# Reading the interface between a minibinder and a MarR regulator

The starting design was a helical minibinder of 88 residues, modelled with its third helix lying across a MarR family transcriptional regulator from Lentilactobacillus parafarraginis.

Target sequence: MDKFMTLDAQTIKQIRDFNRFYTKILHLTDRYHLETQFTLLESRILIEIDQGMTSANQLGQFLNLDKGYMSRILRRLKDDDILVEKPHDQDKRIKVLNLTAKGAEILAEINQRADNQIQTIFKRIPPKDVDQVVANMAAIQATIRRYQSVRD

Starting binder: MSDLIRRFRRYRDLFGDDALYELIDDVLDFIDDNGDGDGDDDMSLFAALDLRDFLFEYSDPDITPDPDLRRELRQAAEAFQRFMKRNF

A model of the two together, with the target as the first chain:
């Protein structure tokens, strides 16, 4: 199978134009995410911890965050009783992050506001057109995942 | 473009007032150079958010007691926030 090495400039521009459009309608550049008191990055940290990413090193690598900034975020969230850090049961040198009950409540609010944002974006779009949008998103994901997953 | 982000990450390890003034200058120069979004800038959204959040955090009196440096950090943070809203 032939391998394509580069995209032409117009294709790159069209993809970047879509990325900027979607970033804007999701308000991903707002200083505070979804009108909460948390930034987008702080919100993503809570989501990833809830989904099982309990290592500060893994979080920093996954989010491509500076180690110093990650440390300051985690300390602040611990001081506010949103996270706890405990030694791993099997290896006390390993630190495991978990949400507190307060952290879980905050994450539930963030998730509810994210759902409301989607409702607002699509509220005036007929259901048939919404179905087409979702199908197009699924097609984008499937195409990208196929060639990332299948390669070696 | 990853040049600003690479410098940002290097400056953070130094953490001196001179490094923060250099970062402020680099941010403002980057904004001036890329204000209309037609440069060869490939800064990712998450890298931009990291830099913005760092600038706002370091404008806190508990972290940066020098009021002049704090003011310049806040001004750079707000300018970069406006740049992000226009270009991302």

On binder helix 3, Leu45, Phe46 and Leu49 covered a hydrophobic patch formed by target Leu28, Leu40, Leu41 and Leu63. Farther along, the helix met a more polar surface around target Arg31, Thr39, Tyr69, Arg72 and Arg76. Binder helix 1 approached target Asp66, while helix 4 lay beside the target loop containing Thr29 and Asp30.

All structures and outcomes here were computed, and none was confirmed by experiment. Mutations always refer to the binder, and each variant was built on and compared with the best design so far.

## The polar stretch of helix 3

With p.Arg52Leu + p.Phe56Ile, the design was predicted to bind far more weakly. Binder Arg52 had hydrogen-bonded to the backbone of target Thr29 and Asp30, and both original residues had rested against target Arg31. A leucine side chain cannot donate those bonds, which may have mattered, but the variant could not be placed reliably on the target.

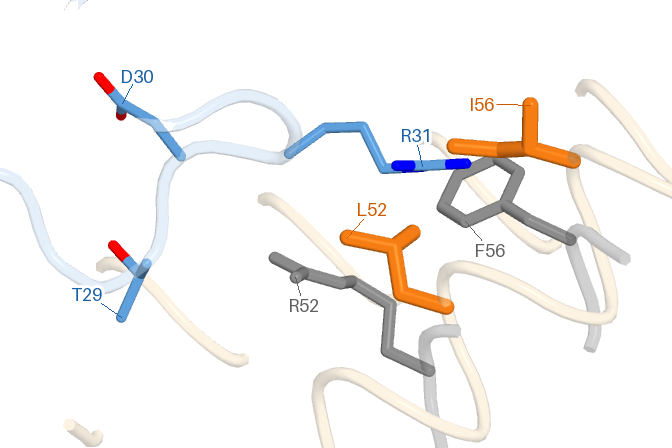
The p.Arg52Leu + p.Phe56Ile sites, with old side chains in gray, new ones in orange, and target Thr29, Asp30 and Arg31 in blue. The close-ups each come from a single predicted structure, whose polar contacts are dashed; the discussion ignores those that don't recur across predictions.

The variant p.Asp50Glu + p.Asp53Ser + p.Met84Arg ranked far lower. Both binder aspartates had touched target Tyr69, with Asp53 also hydrogen-bonding to it and contacting target Thr39, while binder Met84 had leaned on target Thr29. No dependable arrangement emerged. Serine's shorter reach and the added positive charge near an arginine-rich surface are both possible causes.

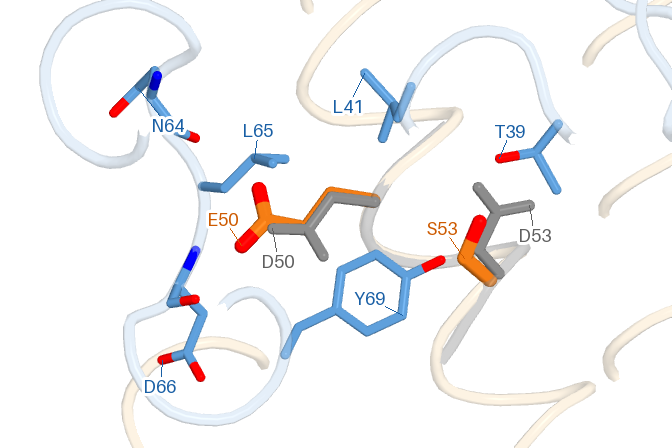
The p.Asp50Glu + p.Asp53Ser sites, superimposed on the earlier design's pose, near target Thr39, Leu41 and Tyr69.

For p.Phe15Glu + p.Asp53Phe + p.Glu57Phe, predicted binding was sharply reduced. Binder Phe15 had made no lasting contact, but Glu57 had formed salt bridges with target Arg72 and Arg76. Phenylalanines could replace neither these nor the hydrogen bond from binder Asp53 to target Tyr69. The new binding mode was uncertain, so this polar mismatch remains an inference.

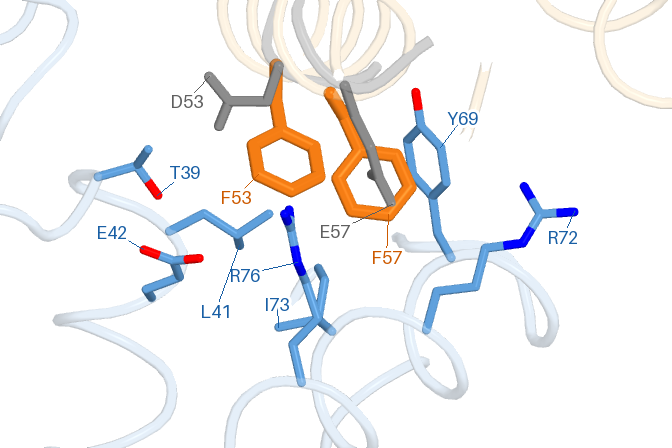
The p.Asp53Phe + p.Glu57Phe sites beside target Thr39, Tyr69, Arg72 and Arg76.

## Helix 1 and the leucine patch

The combination p.Arg12Leu + p.Asp41Trp + p.Asp50Ala was predicted to bind more tightly. Binder Arg12 had paired with target Asp66 but also sat near the positive charge of target Arg72. Leucine gave up the salt bridge and settled against target Asp66 and Tyr69, plausibly relieving repulsion. Binder Ala50 still touched target Tyr69, although binder Asp53 lost its contacts with that ring, and Trp41 found no steady partner. All three mutations were carried forward, their separate contributions unknown.

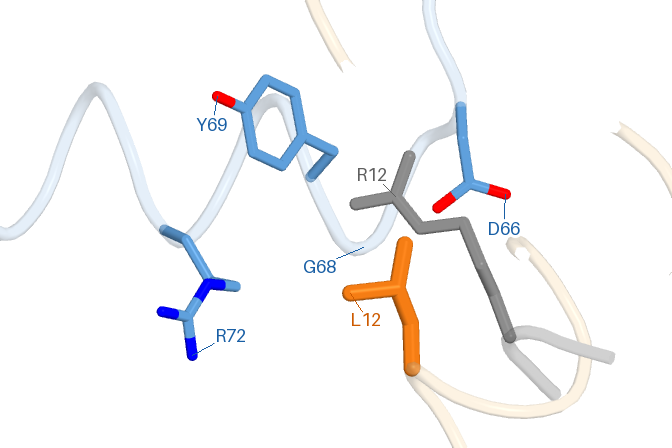
The p.Arg12Leu site with target Asp66, Gly68, Tyr69 and Arg72.

Introducing p.Phe46Met + p.Arg52Tyr + p.Met84Pro greatly reduced predicted binding. The replaced residues had contacted target Leu41 and the Thr29 to Arg31 loop, and no trustworthy complex was obtained without them. Losing the arginine's hydrogen bonds is one candidate explanation. Another is proline, which lacks a backbone amide hydrogen and could have disturbed helix 4.

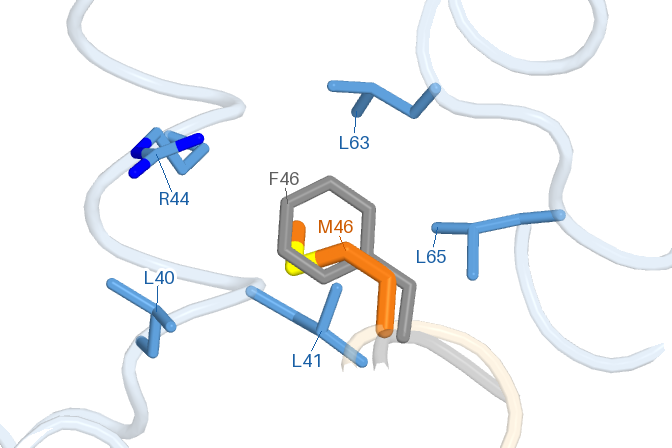
The p.Phe46Met site among target Leu40, Leu41, Arg44, Leu63 and Leu65.

The pair p.Leu12Asn + p.Leu49Ile ranked lower. Binder Ile49 met target Leu40 and Leu41 as leucine had, and binder Phe46 gained contact with target Leu40. Binder Asn12, however, only grazed target Asp66 and Gly68 and no longer reached Tyr69. Lost nonpolar packing at position 12 seems the likelier cause.

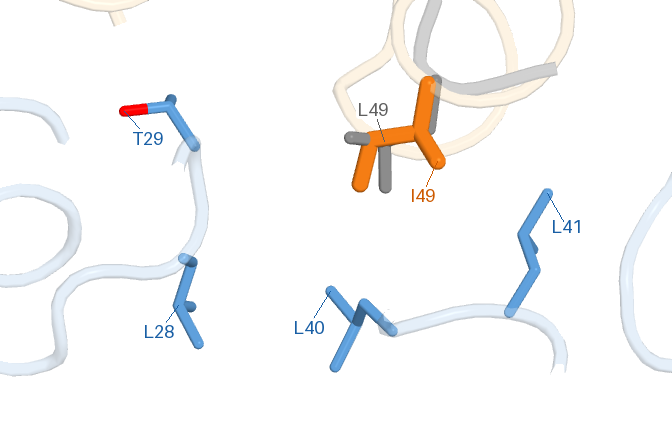
The p.Leu49Ile site facing target Leu28, Thr29, Leu40 and Leu41.

With p.Arg52Trp + p.Phe54Leu, the design was predicted to bind more weakly. Binder Trp52 lay along target Thr29, Asp30 and Arg31 without arginine's hydrogen bonds to the backbone. Binder Leu54 made fuller contact with target Arg72 and helix 1 gained packing, but binder Asp53 came away from target Thr39. The extra packing apparently did not make up for the losses.

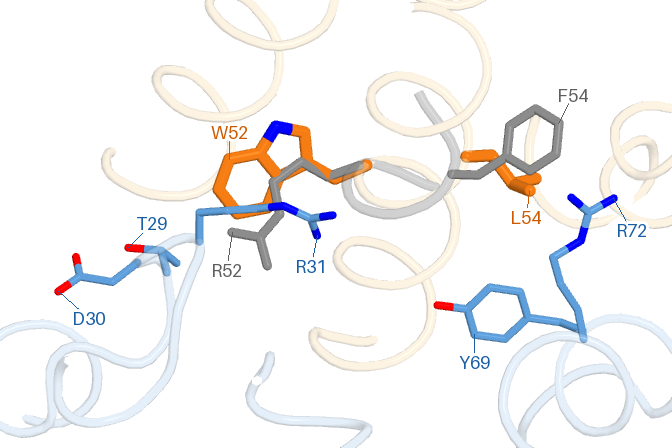
The p.Arg52Trp + p.Phe54Leu sites with target Thr29, Asp30, Arg31, Tyr69 and Arg72.

After p.Phe8Trp + p.Phe46Met + p.Glu57Asp, predicted binding was improved. The shorter binder Asp57 kept the salt bridge to target Arg76 and exchanged the one to Arg72 for a hydrogen bond to Tyr69, while binder Ile63 came against target Arg72. Binder Met46 only brushed target Leu41, where phenylalanine had packed, and binder Trp8 had no consistent contact. This suggests a benefit around position 57, without isolating it. The set was kept.

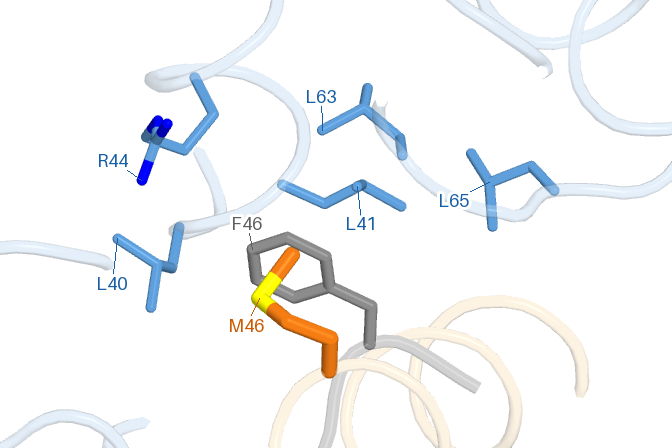
The p.Phe46Met site alongside target Leu40, Leu41 and Leu63.

The variant p.Leu49Val + p.Lys85Arg ranked higher and became the best design so far. Binder Leu49 had by then been contacting only target Leu40, whereas valine reached Leu41 too, and binder Met46 gained packing against target Leu40. A compact side chain may have let the helix sit more snugly. Binder Arg85 merely skimmed target Thr29, so the gain came despite losing lysine's salt bridge to target Asp30.

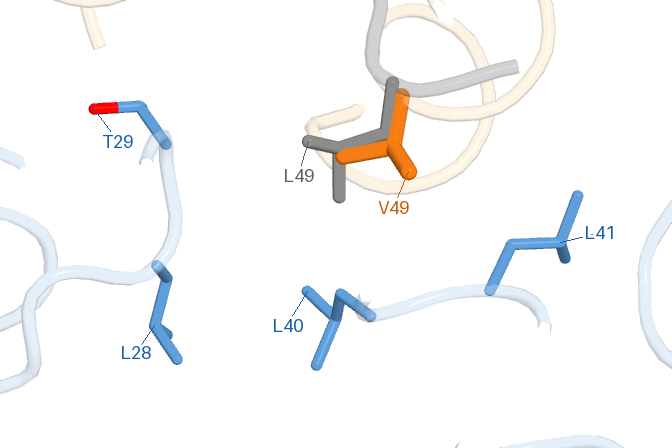
The p.Leu49Val site facing target Leu28, Thr29, Leu40 and Leu41.

## The rim of the patch and the flanking helices

For p.Leu45Phe + p.Asn87Thr + p.Phe88Tyr, predicted binding was much reduced. Binder Phe45 extended beyond target Leu28 to Thr23, Thr29 and Leu40. The backbone of binder Tyr88 hydrogen-bonded to target Thr23, while binder Thr87 stayed peripheral. Yet binder Met46, Val49 and Met84 lost their packing against target Leu40, Leu41 and Thr29, respectively. The larger ring at position 45 may have propped its neighbours away from the surface.

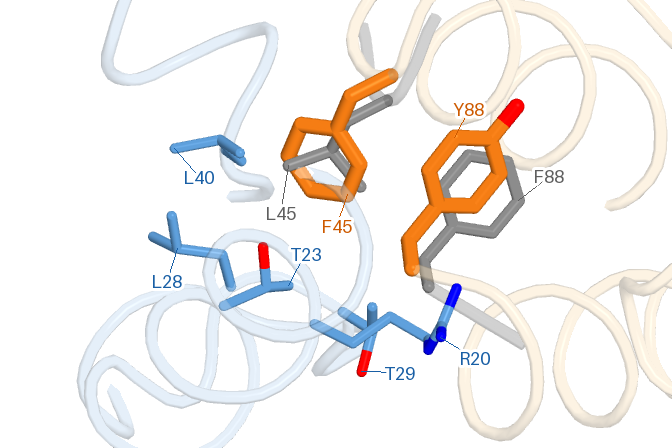
The p.Leu45Phe + p.Phe88Tyr sites near target Arg20, Thr23, Leu28, Thr29 and Leu40.

The pair p.Ala50Gln + p.Phe56Val was predicted to bind much more weakly. Where alanine had made only glancing contact, binder Gln50 pressed against target Leu41 and Leu65 and hydrogen-bonded to the backbone of target Leu63. Binder Val56 still met target Arg31, which gained salt bridges from binder Asp53 and Asp57, but Asp53 lost its hydrogen bond to target Thr39. Accommodating a long polar group among leucines may have shifted the helix.

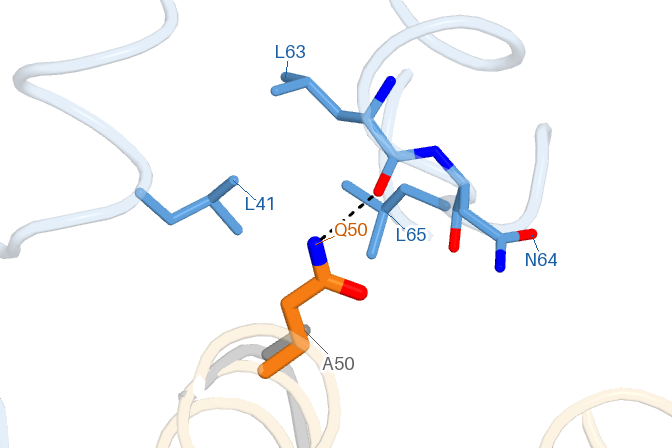
The p.Ala50Gln site beside target Leu41, Leu63, Asn64 and Leu65.

Combining p.Met1Trp + p.Arg9Gly + p.Asn87Ser gave a design that ranked lower. Binder Arg9 had hydrogen-bonded to the side chain and backbone of target Asn64, whereas glycine scarcely reached target Asp66. Binder Trp1 had no stable contact, and the backbone of binder Ser87 bonded to target Arg20. The missing arginine bonds, or glycine's poor helix propensity, could explain the decline.

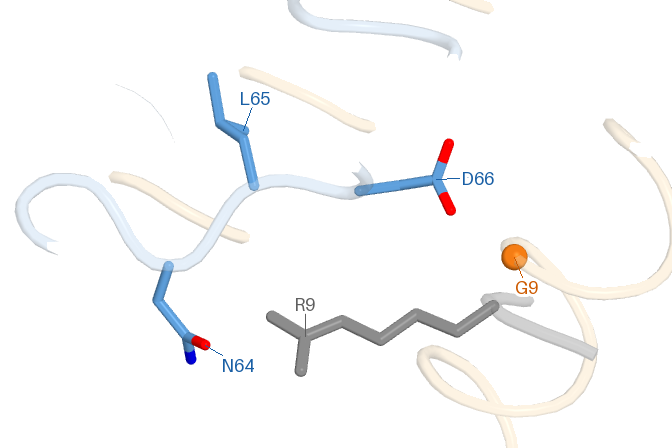
The p.Arg9Gly site with target Asn64, Leu65 and Asp66.

With p.Met84Phe + p.Arg85Phe + p.Asn87Lys, predicted binding fell steeply. Of the replaced residues, only binder Met84 had been firmly engaged, against target Thr29. A rigid ring might fit there less well than flexible methionine, but the variant's placement was too uncertain for contacts to explain the result.

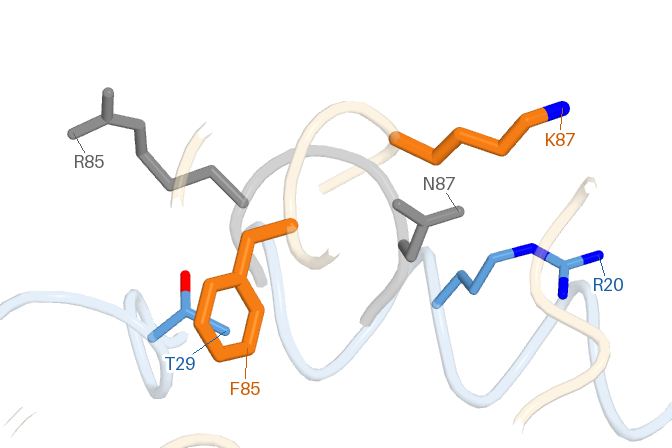
The p.Arg85Phe + p.Asn87Lys sites near target Arg20 and Thr29.

## Around target Tyr69 and the nearby arginines

The variant p.Phe54Arg + p.Phe56Asp was predicted to bind more weakly. Binder Arg54 preserved the contacts with target Tyr69 and added a salt bridge to target Asp66. Binder Asp56 stayed against target Arg31 and, along with binder Asp53, formed a salt bridge to it. Binder Tyr58 lost its packing against target Arg72, but the contacts otherwise offer little explanation. The cost of stripping water from the new charges may have outweighed their pairing.

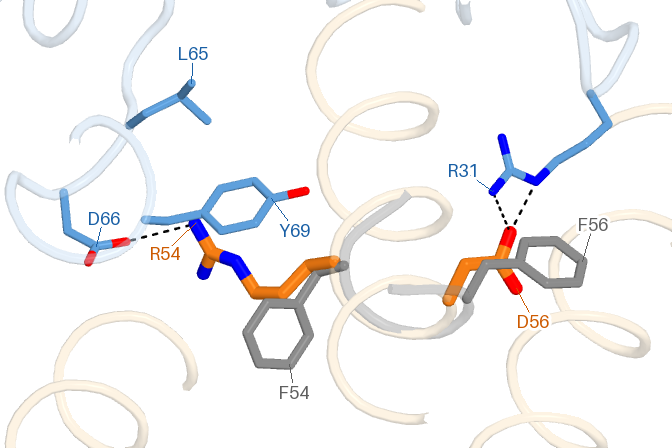
The p.Phe54Arg + p.Phe56Asp sites with target Arg31, Leu65, Asp66 and Tyr69.

Introducing p.Asp53Thr + p.Asp57Tyr greatly reduced predicted binding. Binder Asp53 had hydrogen-bonded to target Thr39, and binder Asp57 had engaged target Tyr69 and Arg76. No reliable complex emerged, perhaps because both carboxylates had been removed from a face opposite several target arginines.

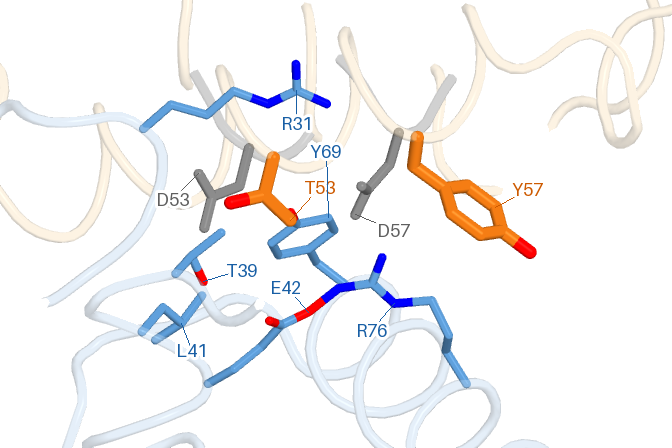
The p.Asp53Thr + p.Asp57Tyr sites among target Arg31, Thr39, Tyr69 and Arg76.

The combination p.Val49Leu + p.Ala50Asn + p.Tyr58Met ranked far lower. With leucine back at position 49, its contact with target Leu41 disappeared, as did that of binder Met46 with target Leu40. Binder Asn50 reached target Leu65 and the Leu63 backbone, and binder Asp53 again lost its bond to target Thr39. Binder Met58 gave up tyrosine's packing against target Tyr69 and Arg72 and its hydrogen bond to the latter. Any of these changes could have contributed.

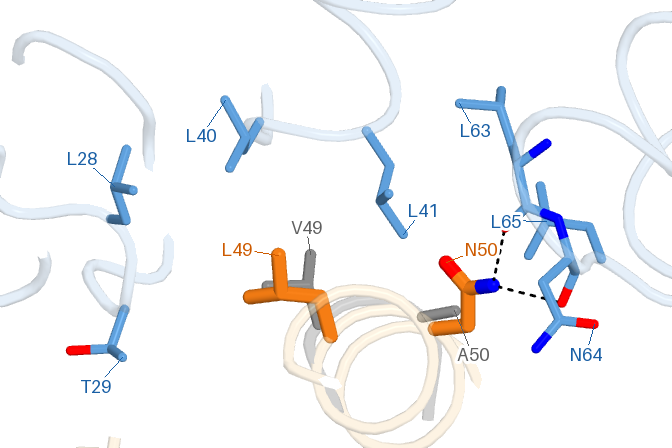
The p.Val49Leu + p.Ala50Asn sites facing target Leu40, Leu41, Leu63 and Leu65.

With p.Ala50Met + p.Ile63Trp + p.Phe88Tyr, the design was predicted to bind far more weakly. Binder Met50 lay against target Leu63 and Leu65, binder Trp63 touched target Tyr69 as well as Arg72, and binder Tyr88 remained marginal. Meanwhile, binder Met46 and Val49 lost packing, and the bond from binder Asp53 to target Thr39 vanished. That bond had also gone with glutamine and asparagine at position 50, suggesting a problem of size regardless of polarity.

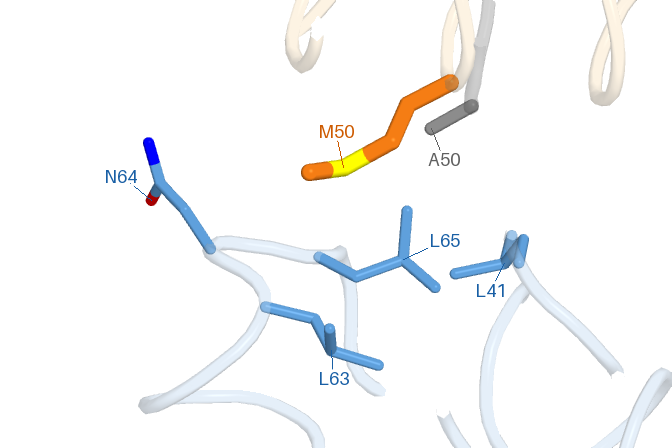
The p.Ala50Met site beside target Leu41, Leu63, Asn64 and Leu65.

For p.Phe54Leu + p.Tyr58Asn + p.Arg85Asp, predicted binding was sharply reduced. Binder Leu54 retained the contacts with target Tyr69, and binder Asp85 gained a hydrogen bond to target Thr29. Binder Asn58 still hydrogen-bonded to target Arg72 but no longer packed against it or target Tyr69, which hints that the aromatic ring at position 58 mattered beyond its hydrogen bond.

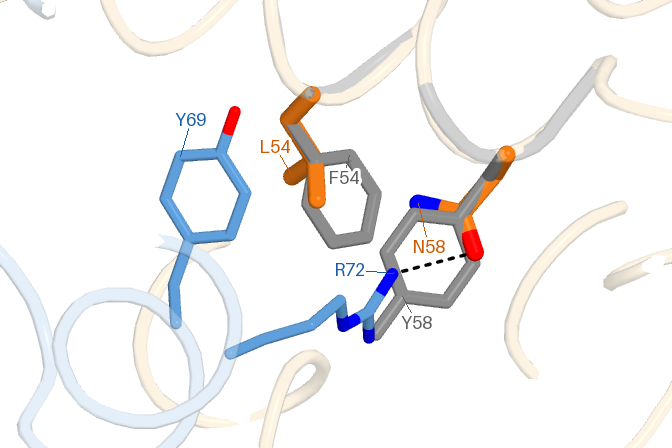
The p.Phe54Leu + p.Tyr58Asn sites with target Tyr69 and Arg72.

## The interface as a whole

The best design overall carried p.Phe8Trp + p.Arg12Leu + p.Asp41Trp + p.Phe46Met + p.Leu49Val + p.Asp50Ala + p.Glu57Asp + p.Lys85Arg. It ranked far higher than the starting design, and its interface was predicted with confidence. In that model binder Trp8 rested against target Tyr69, while binder Trp41 and Arg85 had no clear role.

Final binder: MSDLIRRWRRYLDLFGDDALYELIDDVLDFIDDNGDGDGDWDMSLMAAVALRDFLFDYSDPDITPDPDLRRELRQAAEAFQRFMRRNF

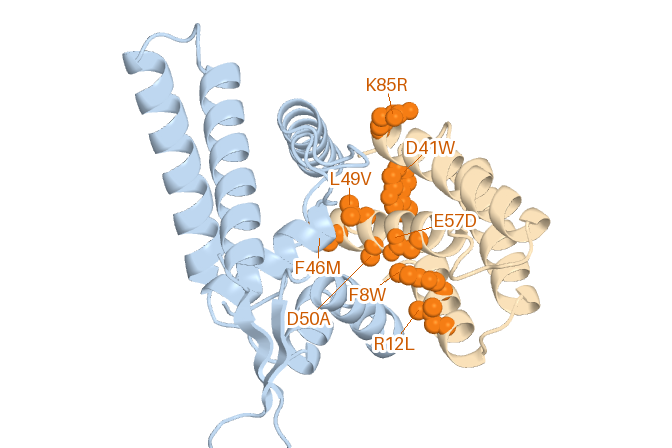
The whole final complex, with the target in pale blue, the binder in pale orange and side chains that differ from the start as orange spheres.

Because mutations always came in groups, the preferences at single positions are inferences. Over the target's leucine patch, the predictions favored modest hydrophobic side chains on helix 3: Leu45, Met46 and Val49, with a small Ala50 beside them. On the polar side they favored short acids, with binder Asp53 bonding to target Thr39 and binder Asp57 to target Tyr69 and Arg76. Aromatic binder Phe54, Phe56 and Tyr58 supplied packing around target Tyr69, Arg31 and Arg72.

At the target's loops, the predictions favored hydrogen-bond donors, with binder Arg52 facing the backbone of target Thr29 and Asp30, and binder Arg9 facing target Asn64. Nonpolar binder Leu12 and Met84 completed the flanks.

The changes to avoid, by these predictions, were added bulk at binder positions 45 and 50, loss of the acids at 53 and 57, replacement of Arg52 or the helix 3 aromatics, and glycine or proline in the contacting helices. New salt bridges and extra packing often accompanied weaker predicted binding when those established contacts were lost.